Client: The target is a DUF4157 domain-containing protein from Vibrionaceae, and the site is a patch of helices and loops mixing hydrophobic and acidic residues.

Target sequence: MINEVSQWIEFTVAQYMPHARKCSELASHLKGYYPEEFLENSYFLVTNDIPKPQIISSDPFLNAFIEMDVDGITYKNLYFVKPHVANNLALHVHELVHVAQWSMLGAQGFITRYISEVGSLGYDKAPLELMAYEIDNKFQSGTEVFDILGIVKQRI

Starting nanobody: EVQLVESGGGLVQPGGSLRLSCAASGFTISDNIMSWVRQAPGKGLEWIGRIRSDDSTLYNPSLESLVTISRDNSKNTLYLQMNSLRAEDTATYYCARMDFEKRHWYASIHFYWGQGTTVTVSS

The two are predicted to dock like this:
């Protein structure tokens, strides 16, 4: 299952990357939060049809996650967002936390941890998602710039 | 209050068939994604399948030939038909409502569970 998910993700990223936009387009709005080099190597694509692996598990929580409708999802350094939220910087901050998590854990490491967290704790309590949610919340409510990659590195 | 009550379990011989029922109250089953899940003694939860409000079904591939999920909207009741039962199908069977509460750019996932009904497949 993990190898099948990983292969699907590699194929999907390769298929969509030529159509993606660079996150460096957001650099003026995210200065201080994310390094410019990190944004230059991160990508997003705006679509209503967010691709998901068509995998059926015996785990009811993982199947619920696959069934769930989402406004964004991150695969490695490419994330997909729906048009109605594509101009919301907090969503981009949220998904870029996942880009950092993917990078720091590696693809197999991230997939293994994410499936374990969602399967045992549910999506709402998965530590990887809680980290991204907490950071985007702080971004939305705060007036001070803070180092997101540093926080992710410390907490991961 | 959302409530789910499973019934129809019991002792059945190998090769037999059984239909489980799940009576729902506090909500309309046809407006929700409904699932069947089982737990064999000493094992984790195993997803059997689900039915959406548009009647589309999806099943665990290992069980697809043995099970059918249906509902009777006039009785607000979900069903699980099981055929060609084997000893390994001995388990407690739960129906569940899968809830997706929209939050910002993600959804909260919550299951409302019944108490379960026990099926024992034994000669």
């Amino acid at each position: 299952m993990i190898n099948e998910v990983s292969q699907w993700i590699e194929f999907t990223v390769a298929q969509y990357m030529p159509h993606a936009r660079k996150c460096s387009e957001l650099a003026s709005h995210l200065k201080g939060y994310y390094p410019e080099e990190f944004l230059e190597n991160s990508y997003f694509l705006v679509t209503n049809d967010i691709p998901k692996p068509q995998i059926i598990s015996s785990d009811p929580f993982l199947n619920a996650f696959i069934e769930m409708d989402v406004d964004g999802i991150t695969y490695k350094n490419l994330y997909f967002v729906k048009p109605h939220v594509a101009n919301n910087l907090a969503l981009h901050v949220h998904e870029l936390v996942h880009v950092a998590q993917w990078s720091m854990l590696g693809a197999q490491g991230f997939i293994t941890r994410y499936i374990s967290e969602v399967g045992s704790l549910g999506y709402d309590k998965a530590p990887l998602e809680l980290m991204a949610y907490e950071i985007d919340n702080k971004f939305q409510s705060g007036t001070e710039v803070f180092d997101i990659l540093g926080i992710v590195k410390q907490r991961i | 209050e959302v409530q789910l009550v499973e019934s129809g379990g019991g002792l059945v011989q190998p090769g037999g068939s059984l239909r489980l029922s799940c009576a729902a109250s506090g909500f309309t089953i046809s407006d929700n994604i409904m699932s069947w899940v089982r737990q064999a003694p000493g094992k984790g939860l195993e997803w059997i399948g689900r039915i959406r409000s548009d009647d589309s079904t999806l099943y665990n591939p290992s069980l697809e030939s043995l099970v059918t999920i249906s509902r009777d909207n006039s009785k607000n009741t979900l069903y699980l038909q099981m055929n060609s039962l084997r000893a390994e199908d001995t388990a407690t069977y739960y129906c569940a409502r899968m809830d997706f509460e929209k939050r910002h750019w993600y959804a909260s996932i919550h299951f409302y569970w019944g108490q379960g009904t026990t099926v024992t497949v034994s000669s």

How do they meet?

Consultant: All structures and outcomes here come from evaluating computer-built interfaces, not from measurement. Numbering is sequential along each chain, without an antibody scheme. The binder's framework Trp47 lies against target Ile56, Ser58, Pro60 and Asn63. Its CDR2 residues Arg50 and Arg52 form salt bridges with target Glu67, while CDR3 covers target Phe61, Ala64, Phe65 and Met68.

Client: What about changing tyrosine 106 to arginine and alanine 107 to glutamate in the binder's CDR3?

Consultant: This variant far outperforms the start in silico and becomes the working design. Arg106 keeps the contact with target Tyr133 and trades target Tyr123 for a salt bridge to Asp136. Glu107 still touches target Met68 and adds hydrogen bonds to Tyr133 and the Asp71 backbone. These polar links probably outweigh its closeness to Asp71's negative charge.

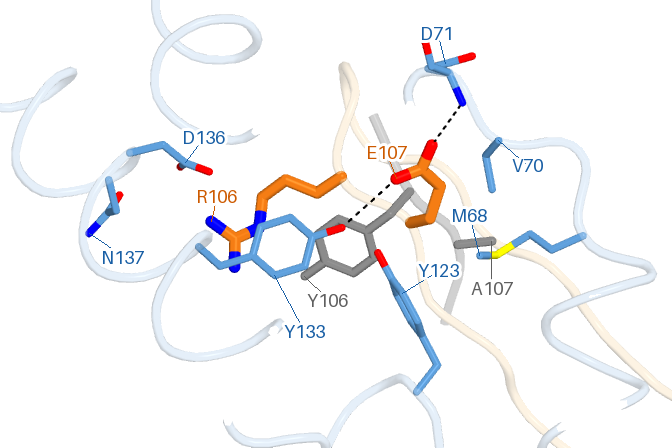
Tyrosine 106 to arginine and alanine 107 to glutamate, with old side chains gray, new ones orange, and target residues including Asp71, Tyr133 and Asp136 blue. Here and below, any dashes link polar atoms that lie close in one sampled model; the discussion ignores those that don't recur across predictions.

Client: And leucine 58 to aspartate in CDR2, with serine 108 to tyrosine in CDR3?

Consultant: The pair is predicted to diminish binding sharply. Tyr108 rests more fully on target Asp124 than serine does, but Asp58 gives up leucine's contact with target Ile56. A carboxylate likely suits that hydrophobic neighbor poorly.

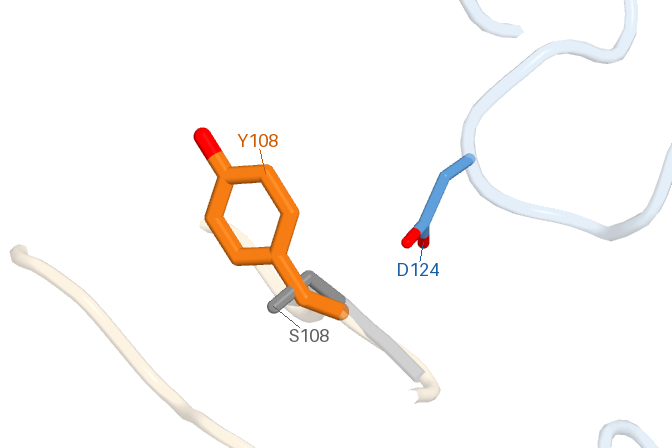
Serine 108 to tyrosine, beside target Asp124.

Client: How about isoleucine 33 to tyrosine in CDR1 and lysine 102 to tyrosine in CDR3?

Consultant: That is computed to be unfavorable. Either residue at 33 touches target Glu67. Tyr102 lies against target Met68 and Asp69, but a neutral ring cannot replace lysine's salt bridges to Asp69 and Asp71, a plausible cost.

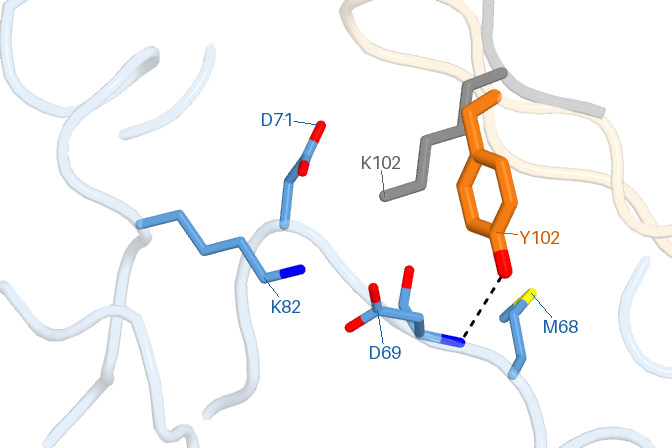
Lysine 102 to tyrosine, near target Met68, Asp69 and Asp71.

Client: Within CDR3, what of glutamate 107 to proline, isoleucine 109 to leucine and phenylalanine 111 to isoleucine?

Consultant: This variant underperforms the working design in silico. Proline, lacking a backbone NH and a polar side chain, loses the hydrogen bonds to target Asp71 and Tyr133. Leu109 lets go of target Phe65 and Tyr123, and Ile111 of target Ala64. New contacts from binder Trp105 and Ser108 apparently cannot compensate.

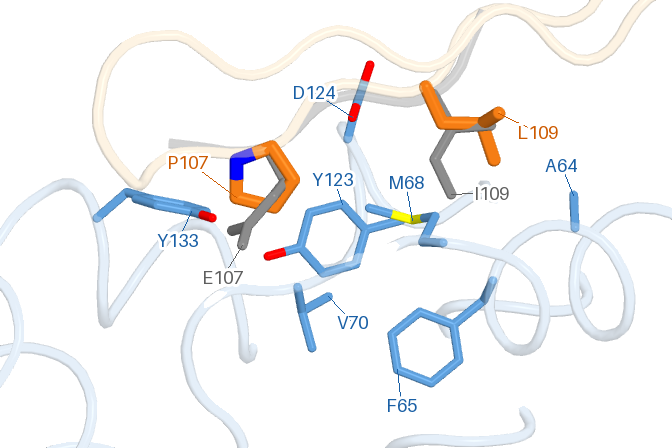
Glutamate 107 to proline and isoleucine 109 to leucine, with target Phe65, Met68 and Tyr133.

Client: Suppose we combine leucine 58 to lysine, tryptophan 105 to glycine and isoleucine 109 to leucine?

Consultant: They are expected to reduce affinity. Lys58 keeps target Ile56 and adds a salt bridge to Glu67. In CDR3, however, glycine removes tryptophan's packing against target Ala90, Leu91, His94 and Asp136, and Leu109 loses target Phe65. The effects cannot be separated here.

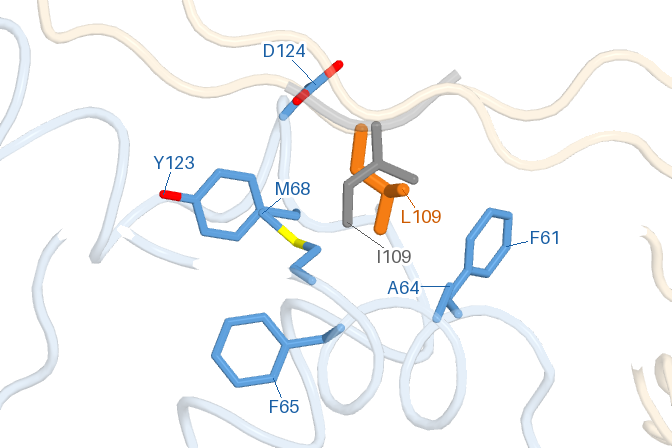
Isoleucine 109 to leucine, among target Ala64, Phe65 and Met68.

Client: What happens with tryptophan 105 to phenylalanine, isoleucine 109 to methionine and phenylalanine 111 to asparagine?

Consultant: The set is predicted to be very harmful, and no reliable binding arrangement emerges. All three original residues touch hydrophobic target surface. Small, polar asparagine may be a poor substitute against target Phe61 and Ala64.

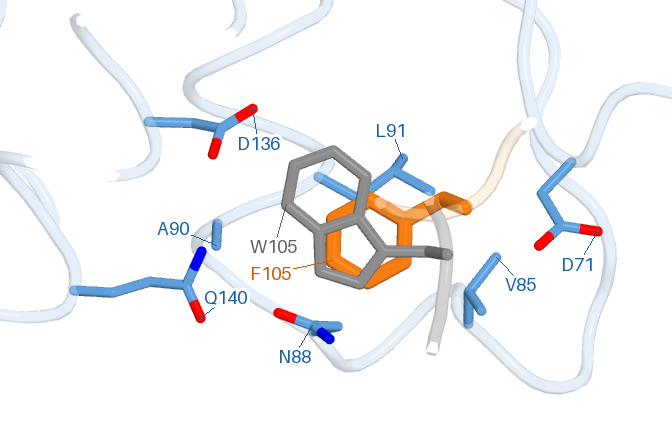
Tryptophan 105 to phenylalanine, near target Ala90, Leu91 and Asp136.

Client: And arginine 106 to tyrosine, glutamate 107 to glutamine and isoleucine 109 to leucine?

Consultant: In silico, it underperforms badly. Its placement is too uncertain to describe new contacts, though tyrosine cannot keep arginine's salt bridge to target Asp136. The starting binder docks with Tyr106, so that reversal is probably not the whole explanation.

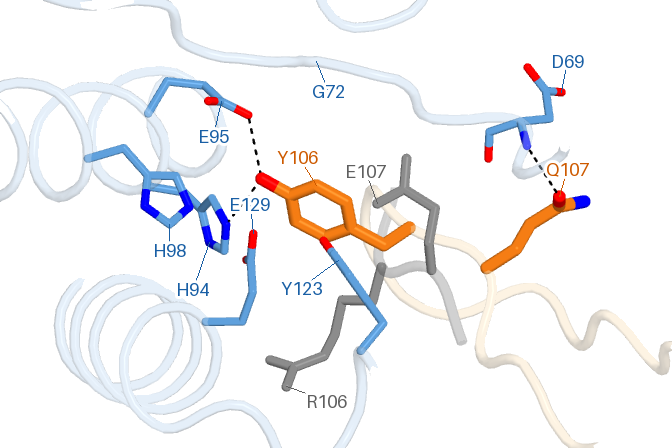
Arginine 106 to tyrosine and glutamate 107 to glutamine, with target Asp69, His94 and Tyr123.

Client: What about tryptophan 105 to valine with arginine 106 to valine?

Consultant: Affinity is expected to fall steeply, and the modelled complex is unreliable. Short, branched valines presumably cannot match tryptophan's reach to target Leu91 or arginine's charge pairing with target Asp136, and they may constrain the loop.

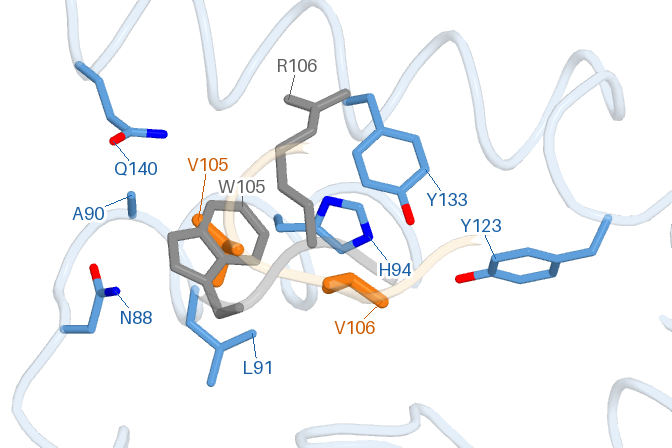
Tryptophan 105 to valine and arginine 106 to valine, near target Leu91, His94 and Tyr133.

Client: Consider arginine 50 to leucine, isoleucine 109 to threonine and phenylalanine 111 to tyrosine.

Consultant: These are computed to be strongly unfavorable. Without a trustworthy structure, I can only infer why: leucine removes a charged partner of target Glu67, while the other changes bring hydroxyls to the hydrophobic patch around target Ala64.

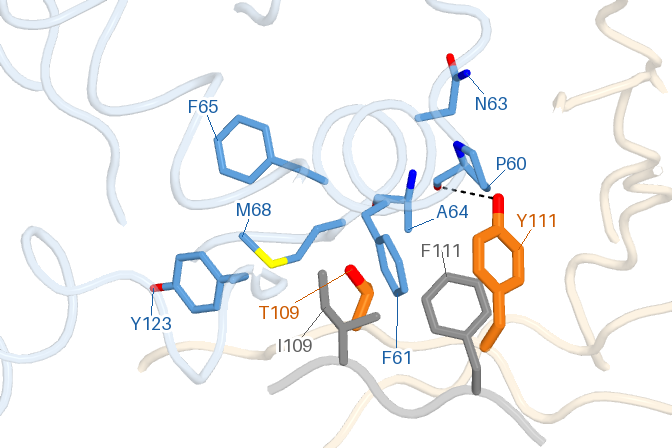
Isoleucine 109 to threonine and phenylalanine 111 to tyrosine, with target Phe61, Ala64 and Phe65.

Client: How does lysine 102 to tyrosine fare alongside arginine 106 to methionine?

Consultant: Predicted binding is greatly diminished. Tyr102 hydrogen-bonds to target Asp71, and Met106 touches target Val70 and Tyr123, but the salt bridges to target Asp69, Asp71 and Asp136 disappear. This acidic region seems to prefer positive partners.

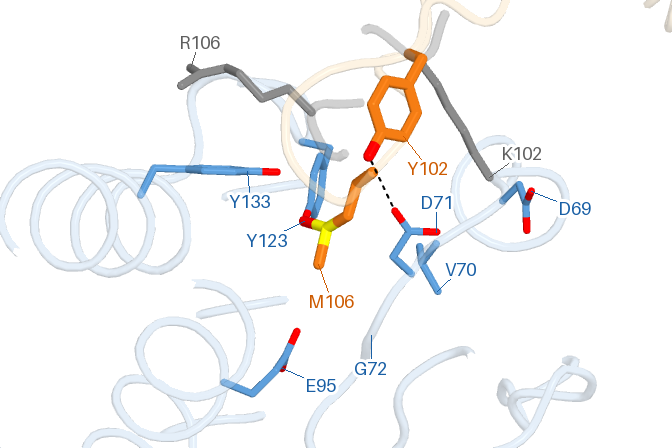
Lysine 102 to tyrosine and arginine 106 to methionine near target Val70, Asp71 and Tyr123, with the old binder overlaid on the new pose.

Client: What of isoleucine 33 to leucine, aspartate 99 to glutamate and tryptophan 105 to glycine?

Consultant: Together they are predicted to boost binding, and all three enter the working design. Leu33 still touches target Glu67, CDR3 position 99 has no lasting target contact either way, and Gly105 only grazes target Tyr133. The contacts don't explain the gain, but tryptophan's broad packing is evidently dispensable in this combination.

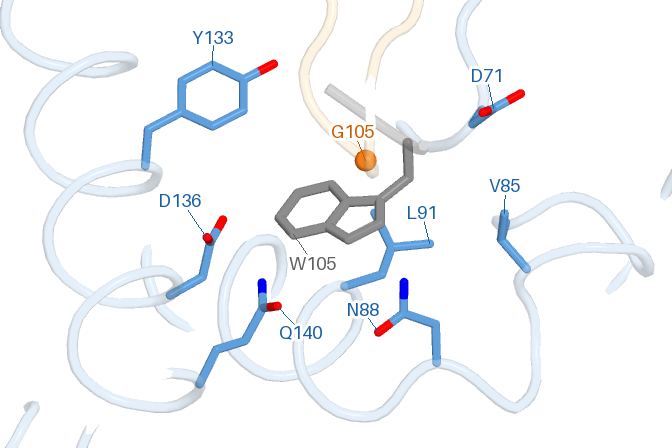
Tryptophan 105 to glycine, near target Leu91, Tyr133 and Asp136.

Client: From there, what about leucine 58 to lysine, histidine 110 to threonine and phenylalanine 111 to isoleucine?

Consultant: The variant underperforms the new working design in silico. Lys58 again pairs with target Glu67, but Thr110 loses histidine's faint touch on target Asp124, and Ile111 keeps target Phe61 without Ala64. Thinner hydrophobic coverage may outweigh the added salt bridge.

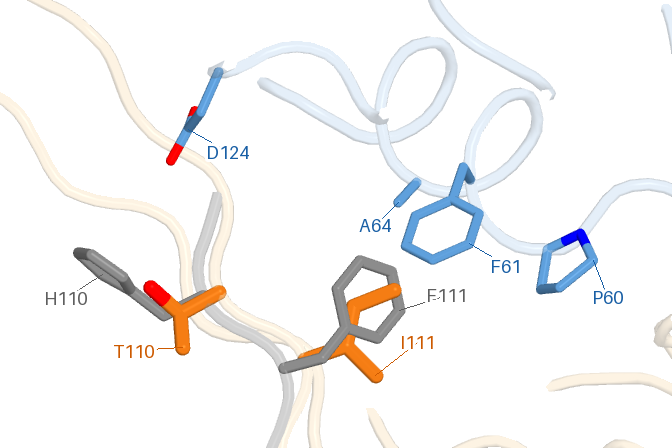
Histidine 110 to threonine and phenylalanine 111 to isoleucine, with target Phe61, Ala64 and Asp124.

Client: And leucine 33 to tryptophan, phenylalanine 100 to leucine and isoleucine 109 to leucine?

Consultant: That combination is predicted to be harmful. Trp33 adds contact with target Ala64, but CDR3's Leu100 leaves target Glu67 and Met68 for Asp69, and Leu109 loses target Phe65 and Tyr123. Side-chain shape seems to matter here as well as hydrophobicity.

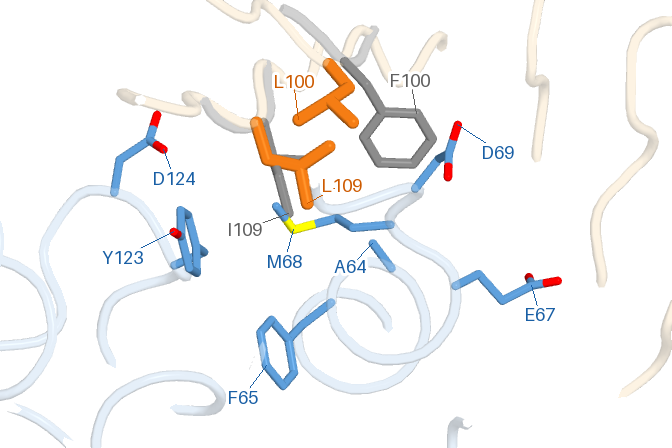
Phenylalanine 100 to leucine and isoleucine 109 to leucine, near target Phe65, Met68 and Asp69.

Client: Take arginine 52 to histidine, phenylalanine 100 to tryptophan and glutamate 107 to methionine.

Consultant: A large reduction in affinity is expected, with no dependable docking geometry. Mostly neutral histidine probably weakens the pairing with target Glu67, tryptophan may crowd target Met68, and methionine is unlikely to preserve the hydrogen bond to target Asp71's backbone.

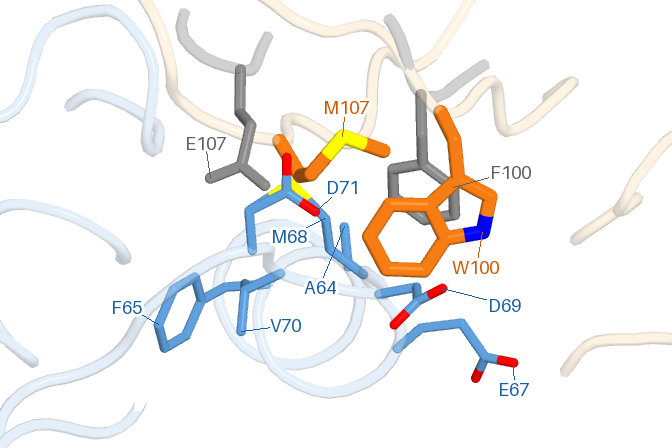
Phenylalanine 100 to tryptophan and glutamate 107 to methionine, overlaid on the earlier design's pose near target Glu67, Met68 and Asp71.

Client: What about leucine 33 to asparagine, serine 108 to valine and isoleucine 109 to arginine?

Consultant: This is computed to be highly unfavorable, and the binder's position is unresolved. Ile109 nestles among target Ala64, Phe65, Met68 and Tyr123, where burying a charge would likely be costly. The other changes may contribute too.

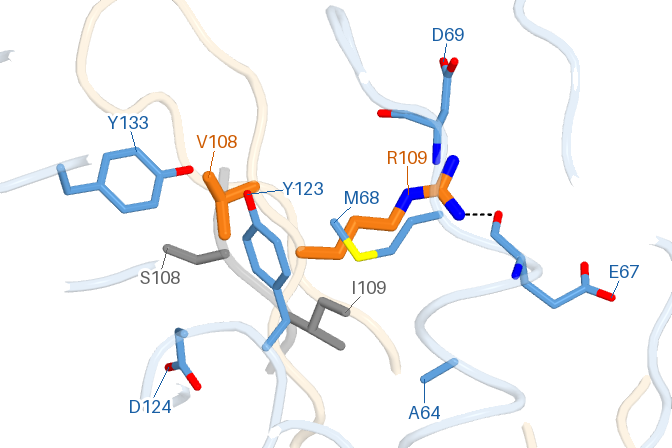
Serine 108 to valine and isoleucine 109 to arginine, with target Met68, Tyr123 and Asp124.

Client: And threonine 57 to leucine in CDR2, with methionine 98 to isoleucine and glutamate 101 to arginine in CDR3?

Consultant: They are expected to enhance affinity and are carried forward. Binder positions 57 and 101 make no persistent target contact before or after. Ile98 eases away from target Ala64, while binder Phe100 regains it. The contacts offer no clear explanation, though replacing a negative charge with a positive one may suit the acidic site.

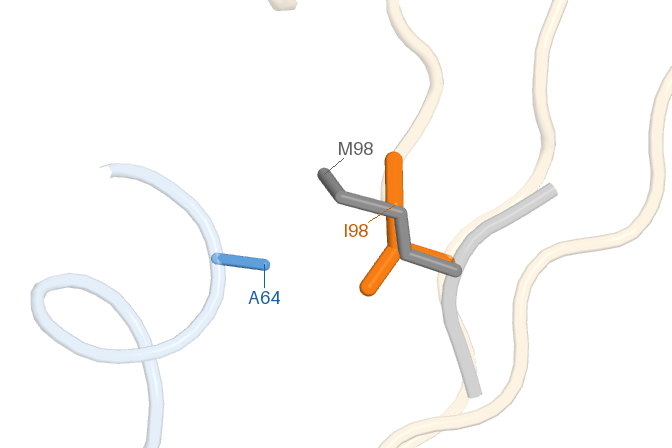
Methionine 98 to isoleucine, beside target Ala64.

Client: Which design is best overall?

Consultant: That last variant, which far outperforms the start in silico and has a confidently predicted interface. It carries Leu33, Leu57, Ile98, Glu99, Arg101, Gly105, Arg106 and Glu107.

Its sequence: EVQLVESGGGLVQPGGSLRLSCAASGFTISDNLMSWVRQAPGKGLEWIGRIRSDDSLLYNPSLESLVTISRDNSKNTLYLQMNSLRAEDTATYYCARIEFRKRHGRESIHFYWGQGTTVTVSS

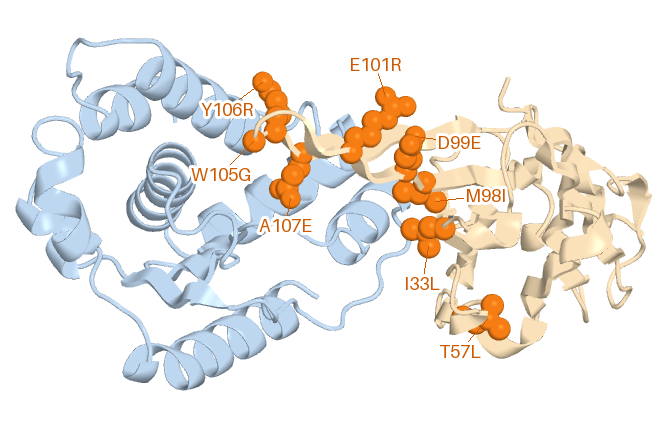
The final complex, with the target pale blue, the binder pale orange and side chains that differ from the start as orange spheres.

Client: So what does this target want from a binder?

Consultant: Every variant combines changes, so single-position lessons are inferences. The predictions favor a hydrophobic center: binder Ile109 against target Phe65 and Met68, with aromatic Phe100 and Phe111 around target Ala64. Binder Trp47 and Leu58 extend that coverage to target Ile56.

Around this center they favor positive side chains: binder Arg50 and Arg52 for target Glu67, Lys102 for target Asp71, and Arg106 against target Tyr133, although its salt bridge to Asp136 is absent from the final model. Binder Glu107 supplies hydrogen bonds, and position 105 can do without bulk.

They disfavor combinations that remove those positive charges, put polar groups at binder positions 109 or 111, or replace either phenylalanine. Even leucine at 109, which repeatedly loses target Phe65, appears only in variants predicted to bind less well.